Interviewer: What is the target here?

Designer: A DUF6265 domain-containing protein from Chitinophagaceae, a family of bacteria. "DUF" marks a domain of unknown function. The sequence shown may be one domain of it.

Interviewer: Here are the two starting chains, each numbered from its own first residue.

Target: MRYSVLLLPLLVAACTEPPRKHFPQIEKLAWLEGRWQVISVPPSGTLPPDTTIESWTRENDSVLVATSWKYTGADSSFSERMRLEEHGGHLEFAATVPGQNEGKAVVFPGSDSGGITTFINDRHDFPQRIRYTPAGADAAVAEIAGHTDQGYQRFTFRMKRLR
Starting binder, 76 residues: DDEEDDALIVEVLQKMALLSLEEYIAFQQQAWLFKEALKAANPGLSDKQVMRRTLLFQKAYLDAVEAERERKKRGQ

The predicted pose of the binder on its target:
């Protein structure tokens, strides 16, 4: 009578990975990823609207970046660069506009209320508040607001996702 | 009554985001004209009063766009 009892070693360690870092605040804004047509109507309302293409991409797990290009007919010009970053569980929005702020980014810490993040910098002249509000999967509004020498101003920009 | 208008603001933003391009251009032009006429006729209004009245105008305008769309759907 022959028994061959092979005790195979249990493969225990091959199935586990270290826990990944998670950035839940940036994920609340991940819907921004993609290309957007952004429409601005001049304050006078007498000119053709300005159209920009705002392109959001993920740089890494905690960072979304965007470029904005203004289009006038066949011509285009760079408008600004934007960055959303989660650090220490908090969001920051940063905008860099050529020829403004000596080329330095203006930073707006995020403030979350009721599931909506508003980016606020009370030390900046204008804007002091920035907000992105989704309206379904393919539409949104960008909003800037704050005090000016003409009183409190609020501007909205219609956003439509490009396919 | 600053932050208490958030529901009105969100409603207006969500409705304006769904406009066609032609509708959006017309909407923004009319809202601008309303705000400037309001300020010119009422220089004593605070910024918040101007903002709230402009939001109410924007809501009424957007509701009228929706009503016209519904009439066209019924008539077609």

Where does the binder sit?

Designer: Against the target's β-strands and a neighbouring loop. The strands offer greasy and small residues, such as V141, A135 and A140, beside the positively charged R129, R131, R154, R158 and K160. The loop runs from V41 to P49. The binder is three helices: L13 and M16 on helix 1 face the strands, Y24 and W32 on helix 2 reach the strands and the loop, and D47 on helix 3 meets the target's Y152.

Interviewer: How solid are the verdicts we're about to discuss?

Designer: They're all computed. A structure prediction model supplies both the poses and the judgements of better or worse, and no laboratory measurement stands behind them.

Interviewer: The first round pairs Q14M with M16F, both on helix 1. If this variant were built, would it beat the starting design at binding the target?

Designer: Probably not; it's predicted to fall short, so the start remains the running best. M14 still packs on the target's A135, as Q14 does. F16 keeps M16's contacts with V141 and T156 and adds F157 and R158. But the neighbouring A17 loses its packing on the target's A140. Perhaps the bulky ring disturbs a close fit, though the two mutations can't be separated.

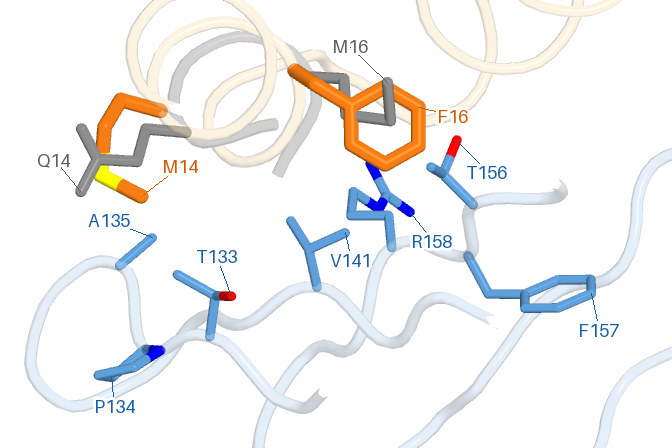
Q14M and M16F on the binder, old side chains in gray and new ones in orange, with the target's T133, P134, A135, V141, T156, F157 and R158 in blue. In every panel, a dashed line is a polar contact in that particular model; some don't hold up in repeat predictions, and the text doesn't count them.

Interviewer: Next is D6E, near the start of helix 1. Does it weaken or strengthen the predicted association?

Designer: It strengthens it, by prediction, and E6 is carried forward. D6 has no steady contact with the target, while E6 forms a salt bridge with the target's R131. The acid is the same but the side chain is longer, which probably lets the negative charge reach the arginine.

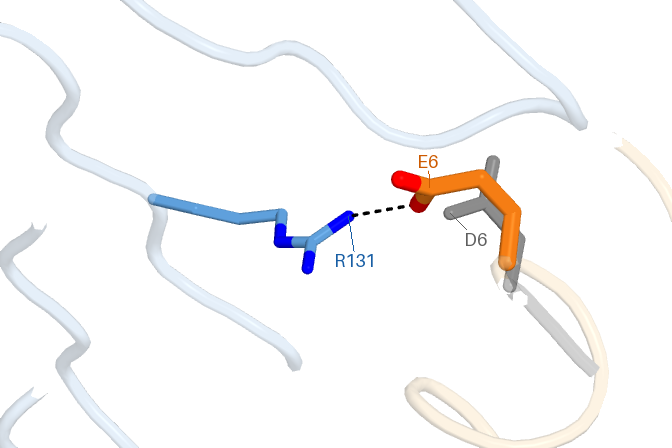
D6E on the binder, with the target's R131.

Interviewer: Then D47N, on helix 3. Relative to the running best, is it expected to raise or lower binding?

Designer: Lower it, most likely, so D47 stays. D47 packs on the target's Y152 and its side chain hydrogen-bonds to that residue's backbone. N47 keeps the packing and loses the hydrogen bond. Asparagine is nearly the same size but carries no charge, so the lost charge is the likely culprit.

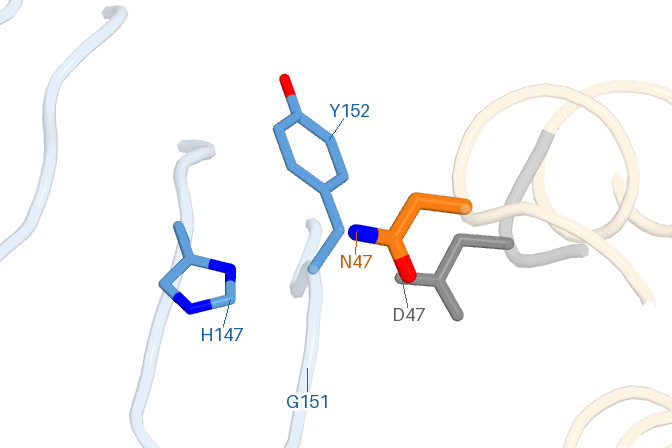
D47N on the binder, with the target's H147, G151 and Y152.

Interviewer: Now two together: Q29R on helix 2 and M51E on helix 3. Is this variant a stronger binder than the running best?

Designer: Yes, it's predicted to be stronger, and both mutations are kept. Q29 only grazes the target's G45; R29 packs there and hydrogen-bonds to the backbone of G45 and L47. M51 has no steady contact, whereas E51 packs on the target's Y152 and forms a salt bridge with R154. Both changes add polar contacts, but this round can't say which one matters.

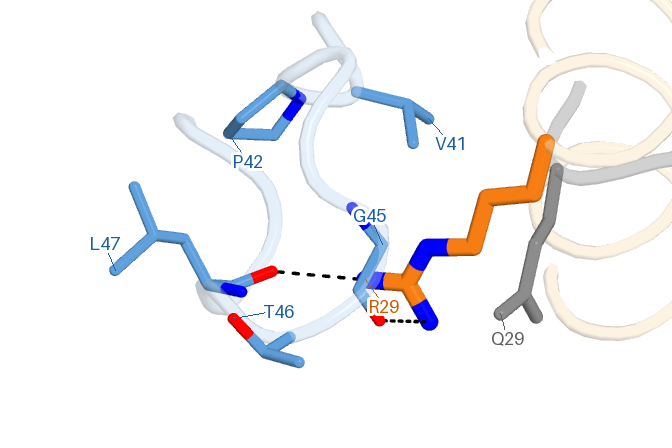
Q29R on the binder, with the target's V41, P42, G45, T46 and L47.

Interviewer: Back to helix 1 for Q14L. Does it damage the interface?

Designer: Yes, binding likely suffers, and Q14 stays. In the running best, Q14 packs on the target's T133 and its side chain hydrogen-bonds to the backbone of P134. L14 packs on A135 instead. Leucine can't make a side-chain hydrogen bond, which is a plausible reason for the loss. Nearby, A17, L18 and Y24 each drop a contact too.

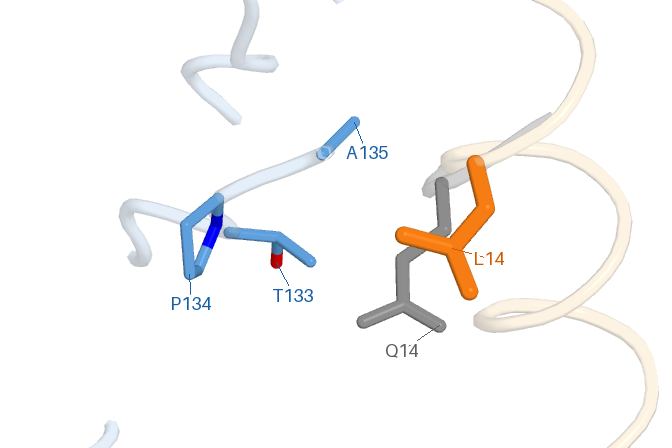
Q14L on the binder, with the target's T133, P134 and A135.

Interviewer: E6R comes with A17M, both on helix 1. Which way does predicted binding move?

Designer: Sharply downward, so neither is kept. E6 has its salt bridge with the target's R131, and A17 nestles against A139 and A140 while its backbone hydrogen-bonds to K160. With both mutations, the model no longer settles on a trustworthy placement, so there are no new contacts to read. R6 would bring positive charge towards a positive residue, and M17 would put bulk where a small side chain fits. Either could be to blame.

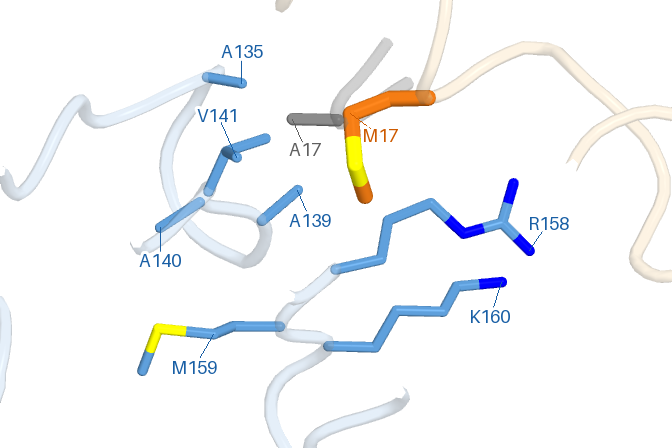
A17M on the binder, with the target's A135, A139, A140, V141, R158, M159 and K160.

Interviewer: The next pair is E6Q with Y24R, on helices 1 and 2. If built, would it beat the running best?

Designer: Probably not; it's predicted to fall far short, and both are dropped. Y24 packs on the target's I39, V41 and R158, and its side chain hydrogen-bonds to T156 and to the backbone of T156 and R158. In the variant the binder takes up a different pose, with R24 against the target's W69 and Q6 making only glancing contacts. Arginine lacks tyrosine's aromatic ring and adds positive charge near R158, which may explain the shift, but E6 changes as well.

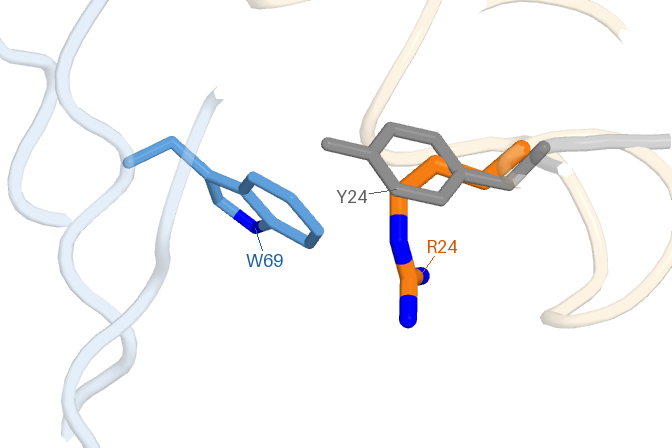
Y24R, with the old binder laid onto the new pose, and the target's W69.

Interviewer: Y24M then tests that position alone. Does it weaken or strengthen the association?

Designer: It weakens it severely, according to the model, so Y24 stays. M24 keeps only the packing on the target's V41. The contacts with I39 and R158 go, along with the side chain's hydrogen bonds. Methionine is greasy and flexible but has neither hydroxyl nor ring, so grease alone seems a poor substitute here. With a single mutation, the computed loss belongs to this position.

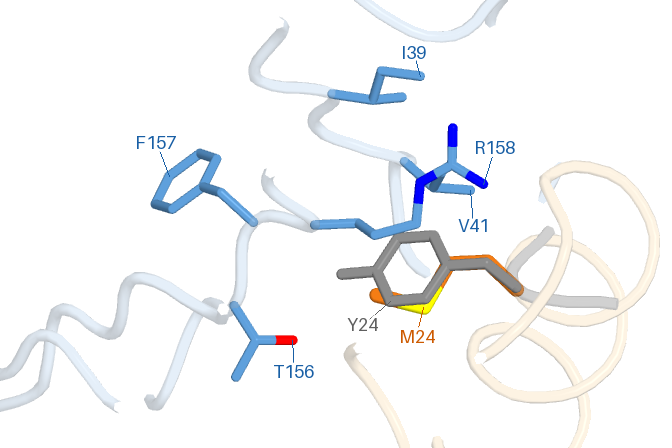
Y24M on the binder, with the target's I39, V41, T156, F157 and R158.

Interviewer: E51M reverses one of the mutations kept earlier. Is it expected to raise or lower binding?

Designer: Neither; predicted binding is about unchanged, and E51 stays in the running best. E51 packs on the target's Y152 and has a salt bridge with R154, while M51 merely grazes R154. On contacts alone you'd expect a loss, and they don't explain why none appears. It does suggest that E51 isn't essential.

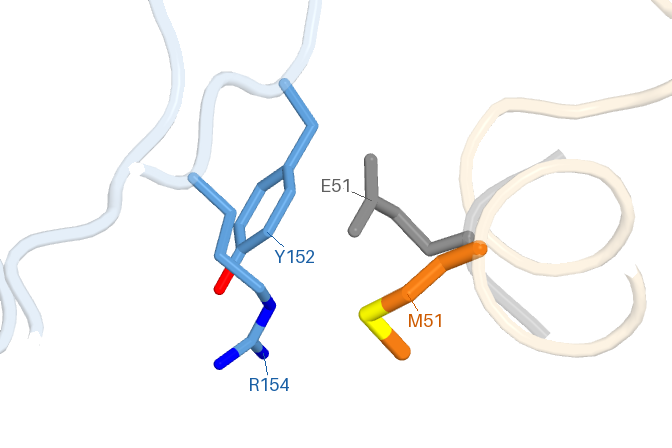
E51M on the binder, with the target's Y152 and R154.

Interviewer: I9N puts a polar side chain on helix 1 in place of a greasy one. Is the variant a stronger binder?

Designer: Yes, stronger by prediction, and N9 is carried forward. I9 only skims the target's R131 and R154, while N9 hydrogen-bonds to R154. A polar side chain plausibly suits these charged neighbours better than isoleucine does. The gain comes even though Q14, M16 and Y24 each lose one contact.

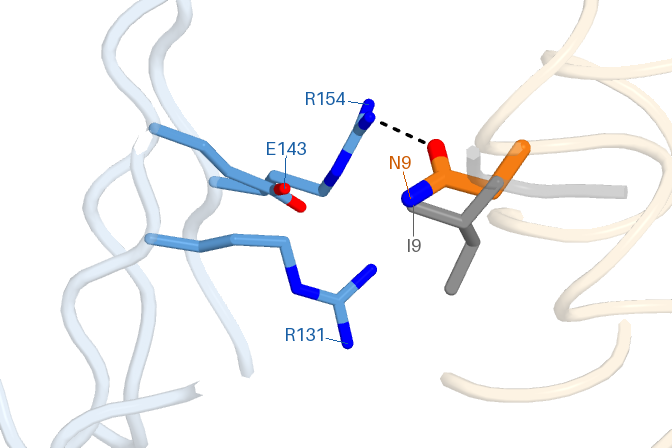
I9N on the binder, with the target's R131, E143 and R154.

Interviewer: Now three at once: L13M on helix 1, K35M on helix 2 and Q58E on helix 3. Does the set harm the interface?

Designer: No, it likely benefits binding, and all three are kept. M13 holds L13's packing on the target's T133, V141 and T156 and adds E143. M35 packs on Y152, where K35 has no steady contact. E58 forms a salt bridge with R154, which Q58 barely meets. N9 also switches its hydrogen bonds from R154 to R131 and E143. The new acid beside an arginine makes sense, but the predicted gain belongs to the set.

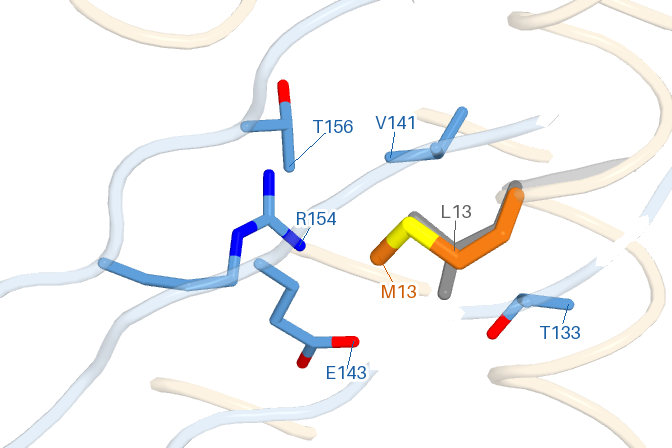
L13M on the binder, with the target's T133, V141, E143, R154 and T156.

Interviewer: M13I comes with R29K. Which direction does binding take?

Designer: Downward, in the model's view, so M13 and R29 stay. I13 keeps the target's T133 and V141 but loses E143 and T156. R29 packs on V41 and G45 and hydrogen-bonds to the backbone of G45 and L47; K29 only brushes G45. So positive charge alone doesn't preserve the arginine's contacts. Isoleucine is also shorter than methionine, and the round doesn't divide the blame.

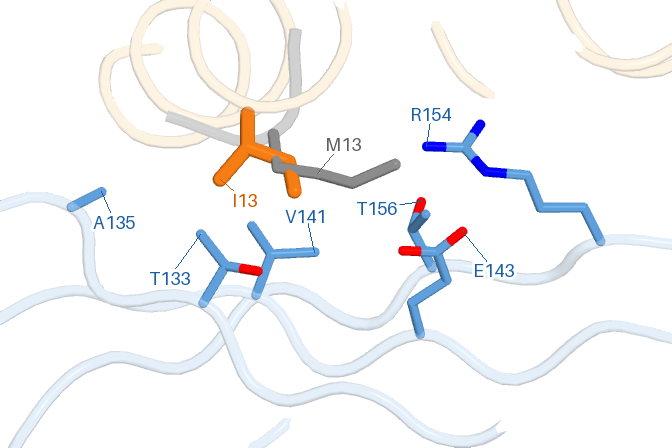
M13I on the binder, with the target's T133, A135, V141, E143, R154 and T156.

Interviewer: E6Y swaps an acid for an aromatic. If built, would it beat the running best?

Designer: Probably not; the two are predicted to be about even, and E6 stays. In the current running best, E6 packs on the target's S113 and no longer shows its salt bridge with R131. Y6 packs on S113, I116 and R131. Elsewhere, L21 loses its packing on R158 and E51 its hydrogen bond to Y152, which may offset the larger ring's extra contacts.

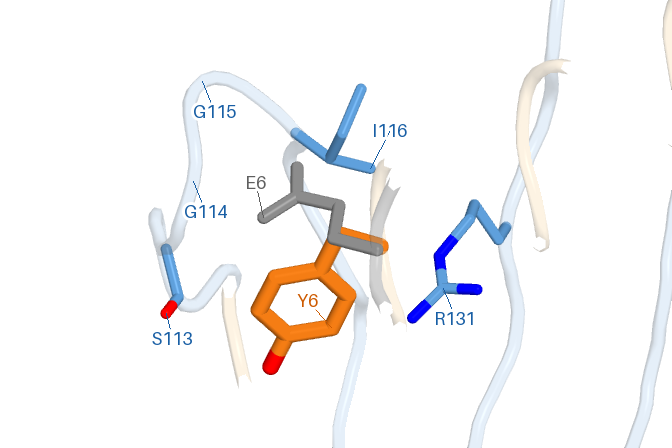
E6Y on the binder, with the target's S113, G114, G115, I116 and R131.

Interviewer: L18I, at the end of helix 1, is a subtle one. Does it weaken or strengthen the association?

Designer: It does neither, as far as the model can tell, and L18 stays. L18 packs on the target's A135; I18 just grazes A139 and K160. The two side chains are equally greasy and the same size, so a small effect is reasonable.

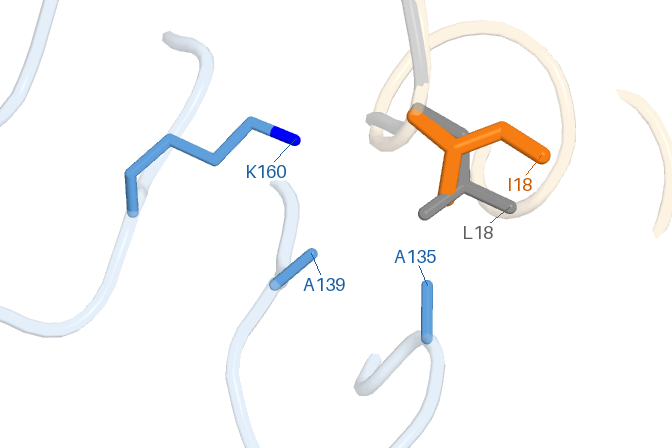
L18I on the binder, with the target's A135, A139 and K160.

Interviewer: And E6Q with L18F? Would you expect binding to rise or fall?

Designer: Neither; it likely stays about the same, and neither mutation is kept. Q6 still packs on the target's S113 and adds a side-chain hydrogen bond to its backbone. F18 packs on A135 and A139. Against that, A17 loses A140, L21 loses R158 and Y24 loses its hydrogen bond to T156. Gains and losses may cancel.

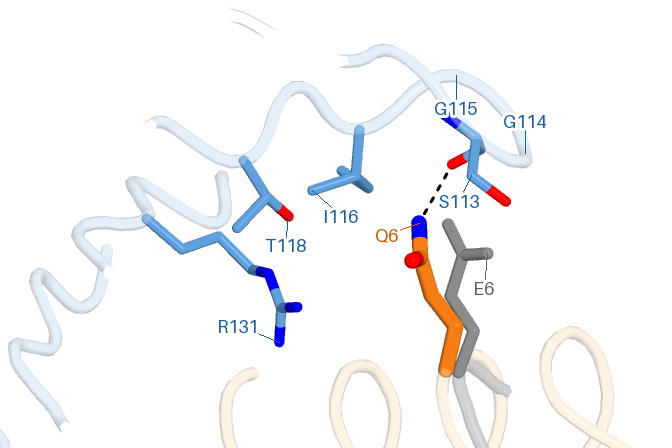
E6Q on the binder, with the target's S113, G114, G115, I116, T118 and R131.

Interviewer: Another triple: V10H on helix 1, M35F on helix 2 and E58V on helix 3. Is this a stronger binder than the running best?

Designer: No, it's predicted to be much weaker, and all three are dropped. H10 still packs on the target's I116, as V10 does. F35 keeps Y152 and adds Q153. V58, though, has no steady contact where E58 has a salt bridge with R154. Losing that negative charge is the obvious suspect, but the round doesn't isolate it.

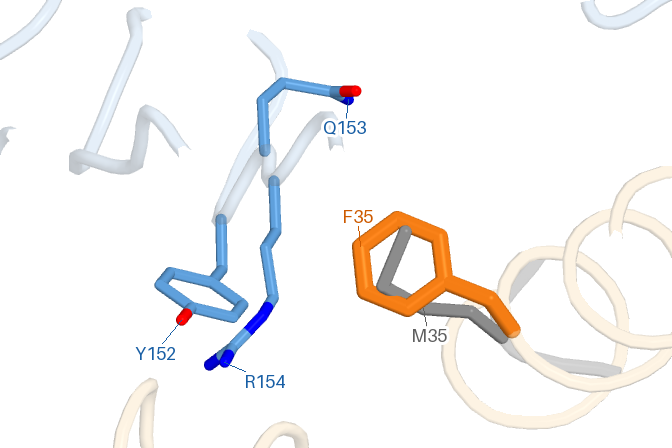
M35F on the binder, with the target's Y152, Q153 and R154.

Interviewer: E36Q, on helix 2, also removes a negative charge. Does that damage the interface?

Designer: No, binding likely holds, though without a gain, so E36 stays. E36 hydrogen-bonds to the target's Q153, and Q36 barely meets it. Glutamine is the same size and still polar. Since the partner is uncharged, the charge may matter little here.

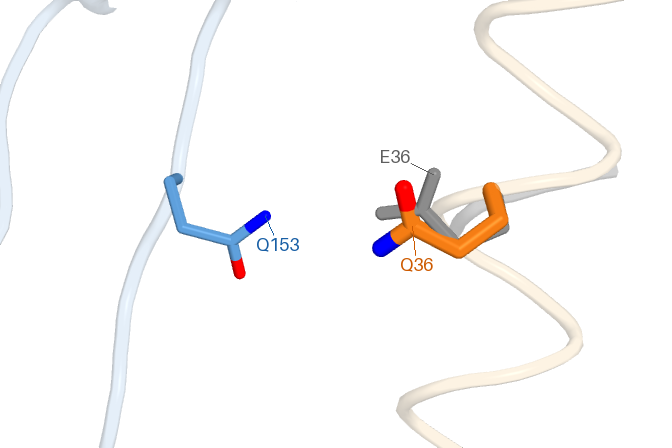
E36Q on the binder, with the target's Q153.

Interviewer: L21D and R29N come together on helix 2. Is there any change in direction?

Designer: No directional change is predicted, and the running best keeps L21 and R29. D21 forms a salt bridge with the target's R158 and packs on I39, where L21 packs on R158. N29, with its shorter side chain, only skims V41 and G45 and loses the arginine's hydrogen bonds to the loop. One side's gain may cover the other's loss, but the pair can't show that.

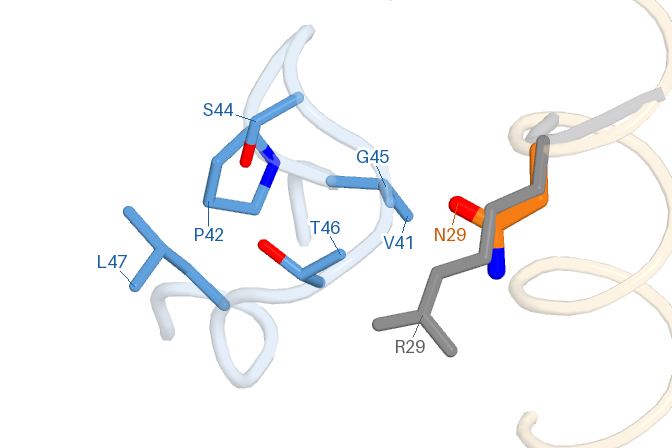
R29N on the binder, with the target's V41, P42, S44, G45, T46 and L47.

Interviewer: Then E58K, on helix 3, reverses a charge. If it were built, would it beat the running best?

Designer: Probably not; it's predicted to be far weaker, so E58 stays. E58 has its salt bridge with the target's R154, while K58 barely touches that residue. Two positive charges side by side repel, a likely reason for the drop. E51 picks up a salt bridge with R154, but N9 loses its hydrogen bonds to R131 and E143, and Y24 loses its packing on I39.

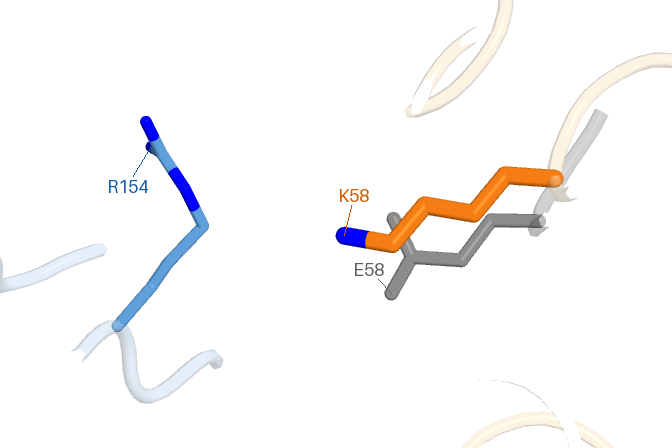
E58K on the binder, with the target's R154.

Interviewer: So which design finishes as the overall best?

Designer: The one that carries D6E, I9N, L13M, Q29R, K35M, M51E and Q58E. It's predicted to be far better than the start, and the model is confident of its interface. Whether it really binds is unknown.

Final binder: DDEEDEALNVEVMQKMALLSLEEYIAFQRQAWLFMEALKAANPGLSDKQVERRTLLFEKAYLDAVEAERERKKRGQ

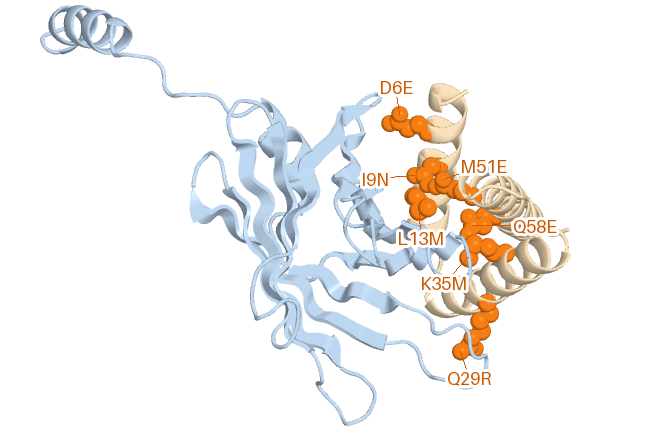
The whole final complex, target in pale blue and binder in pale orange, with the side chains that differ from the start as orange spheres.

Interviewer: What does this target want from a binder?

Designer: First, the predictions favor a tyrosine at 24. It combines greasy packing on the target's I39 and V41 with hydrogen bonds to T156 and the strand backbone. Methionine alone costs a great deal, and arginine does badly too, though in a pair.

Second, they favor acids facing the target's arginines, placed with care. At 58, glutamate arrives in a winning set, and lysine in its place is heavily penalized. At 6, glutamate beats aspartate early on, yet later tyrosine, or glutamine alongside L18F, does about as well. At 51, glutamate looks dispensable.

Third, they favor polar side chains that meet specific partners: Q14 with the backbone of P134, D47 with the backbone of Y152, and N9 among R131, E143 and R154. Leucine at 14, asparagine at 47 and isoleucine at 9 all come out worse.

Interviewer: And the greasy and small positions?

Designer: M13 and M16 pack on V141 and T156, and A17 sits against A140. The predictions favor leaving them alone, but every mutation tried there came with others, so that advice is tentative. Position 18 tolerates isoleucine, and apparently phenylalanine. R29 makes good loop contacts, but its value is unresolved: lysine appears in a losing pair, asparagine in a neutral one. W32, I25 and Q28 also touch the target and were never varied.

Interviewer: What should a designer avoid?

Designer: The predictions disfavor positive charge facing R154, and probably R131 as well. They also disfavor trading a hydrogen-bonding side chain for a purely greasy one at 14 or 24, and they give reason to be wary of bulk at 17. Counting contacts isn't enough either: E51M loses several at no predicted cost, while the Q14M and M16F pair gains some and still comes out worse.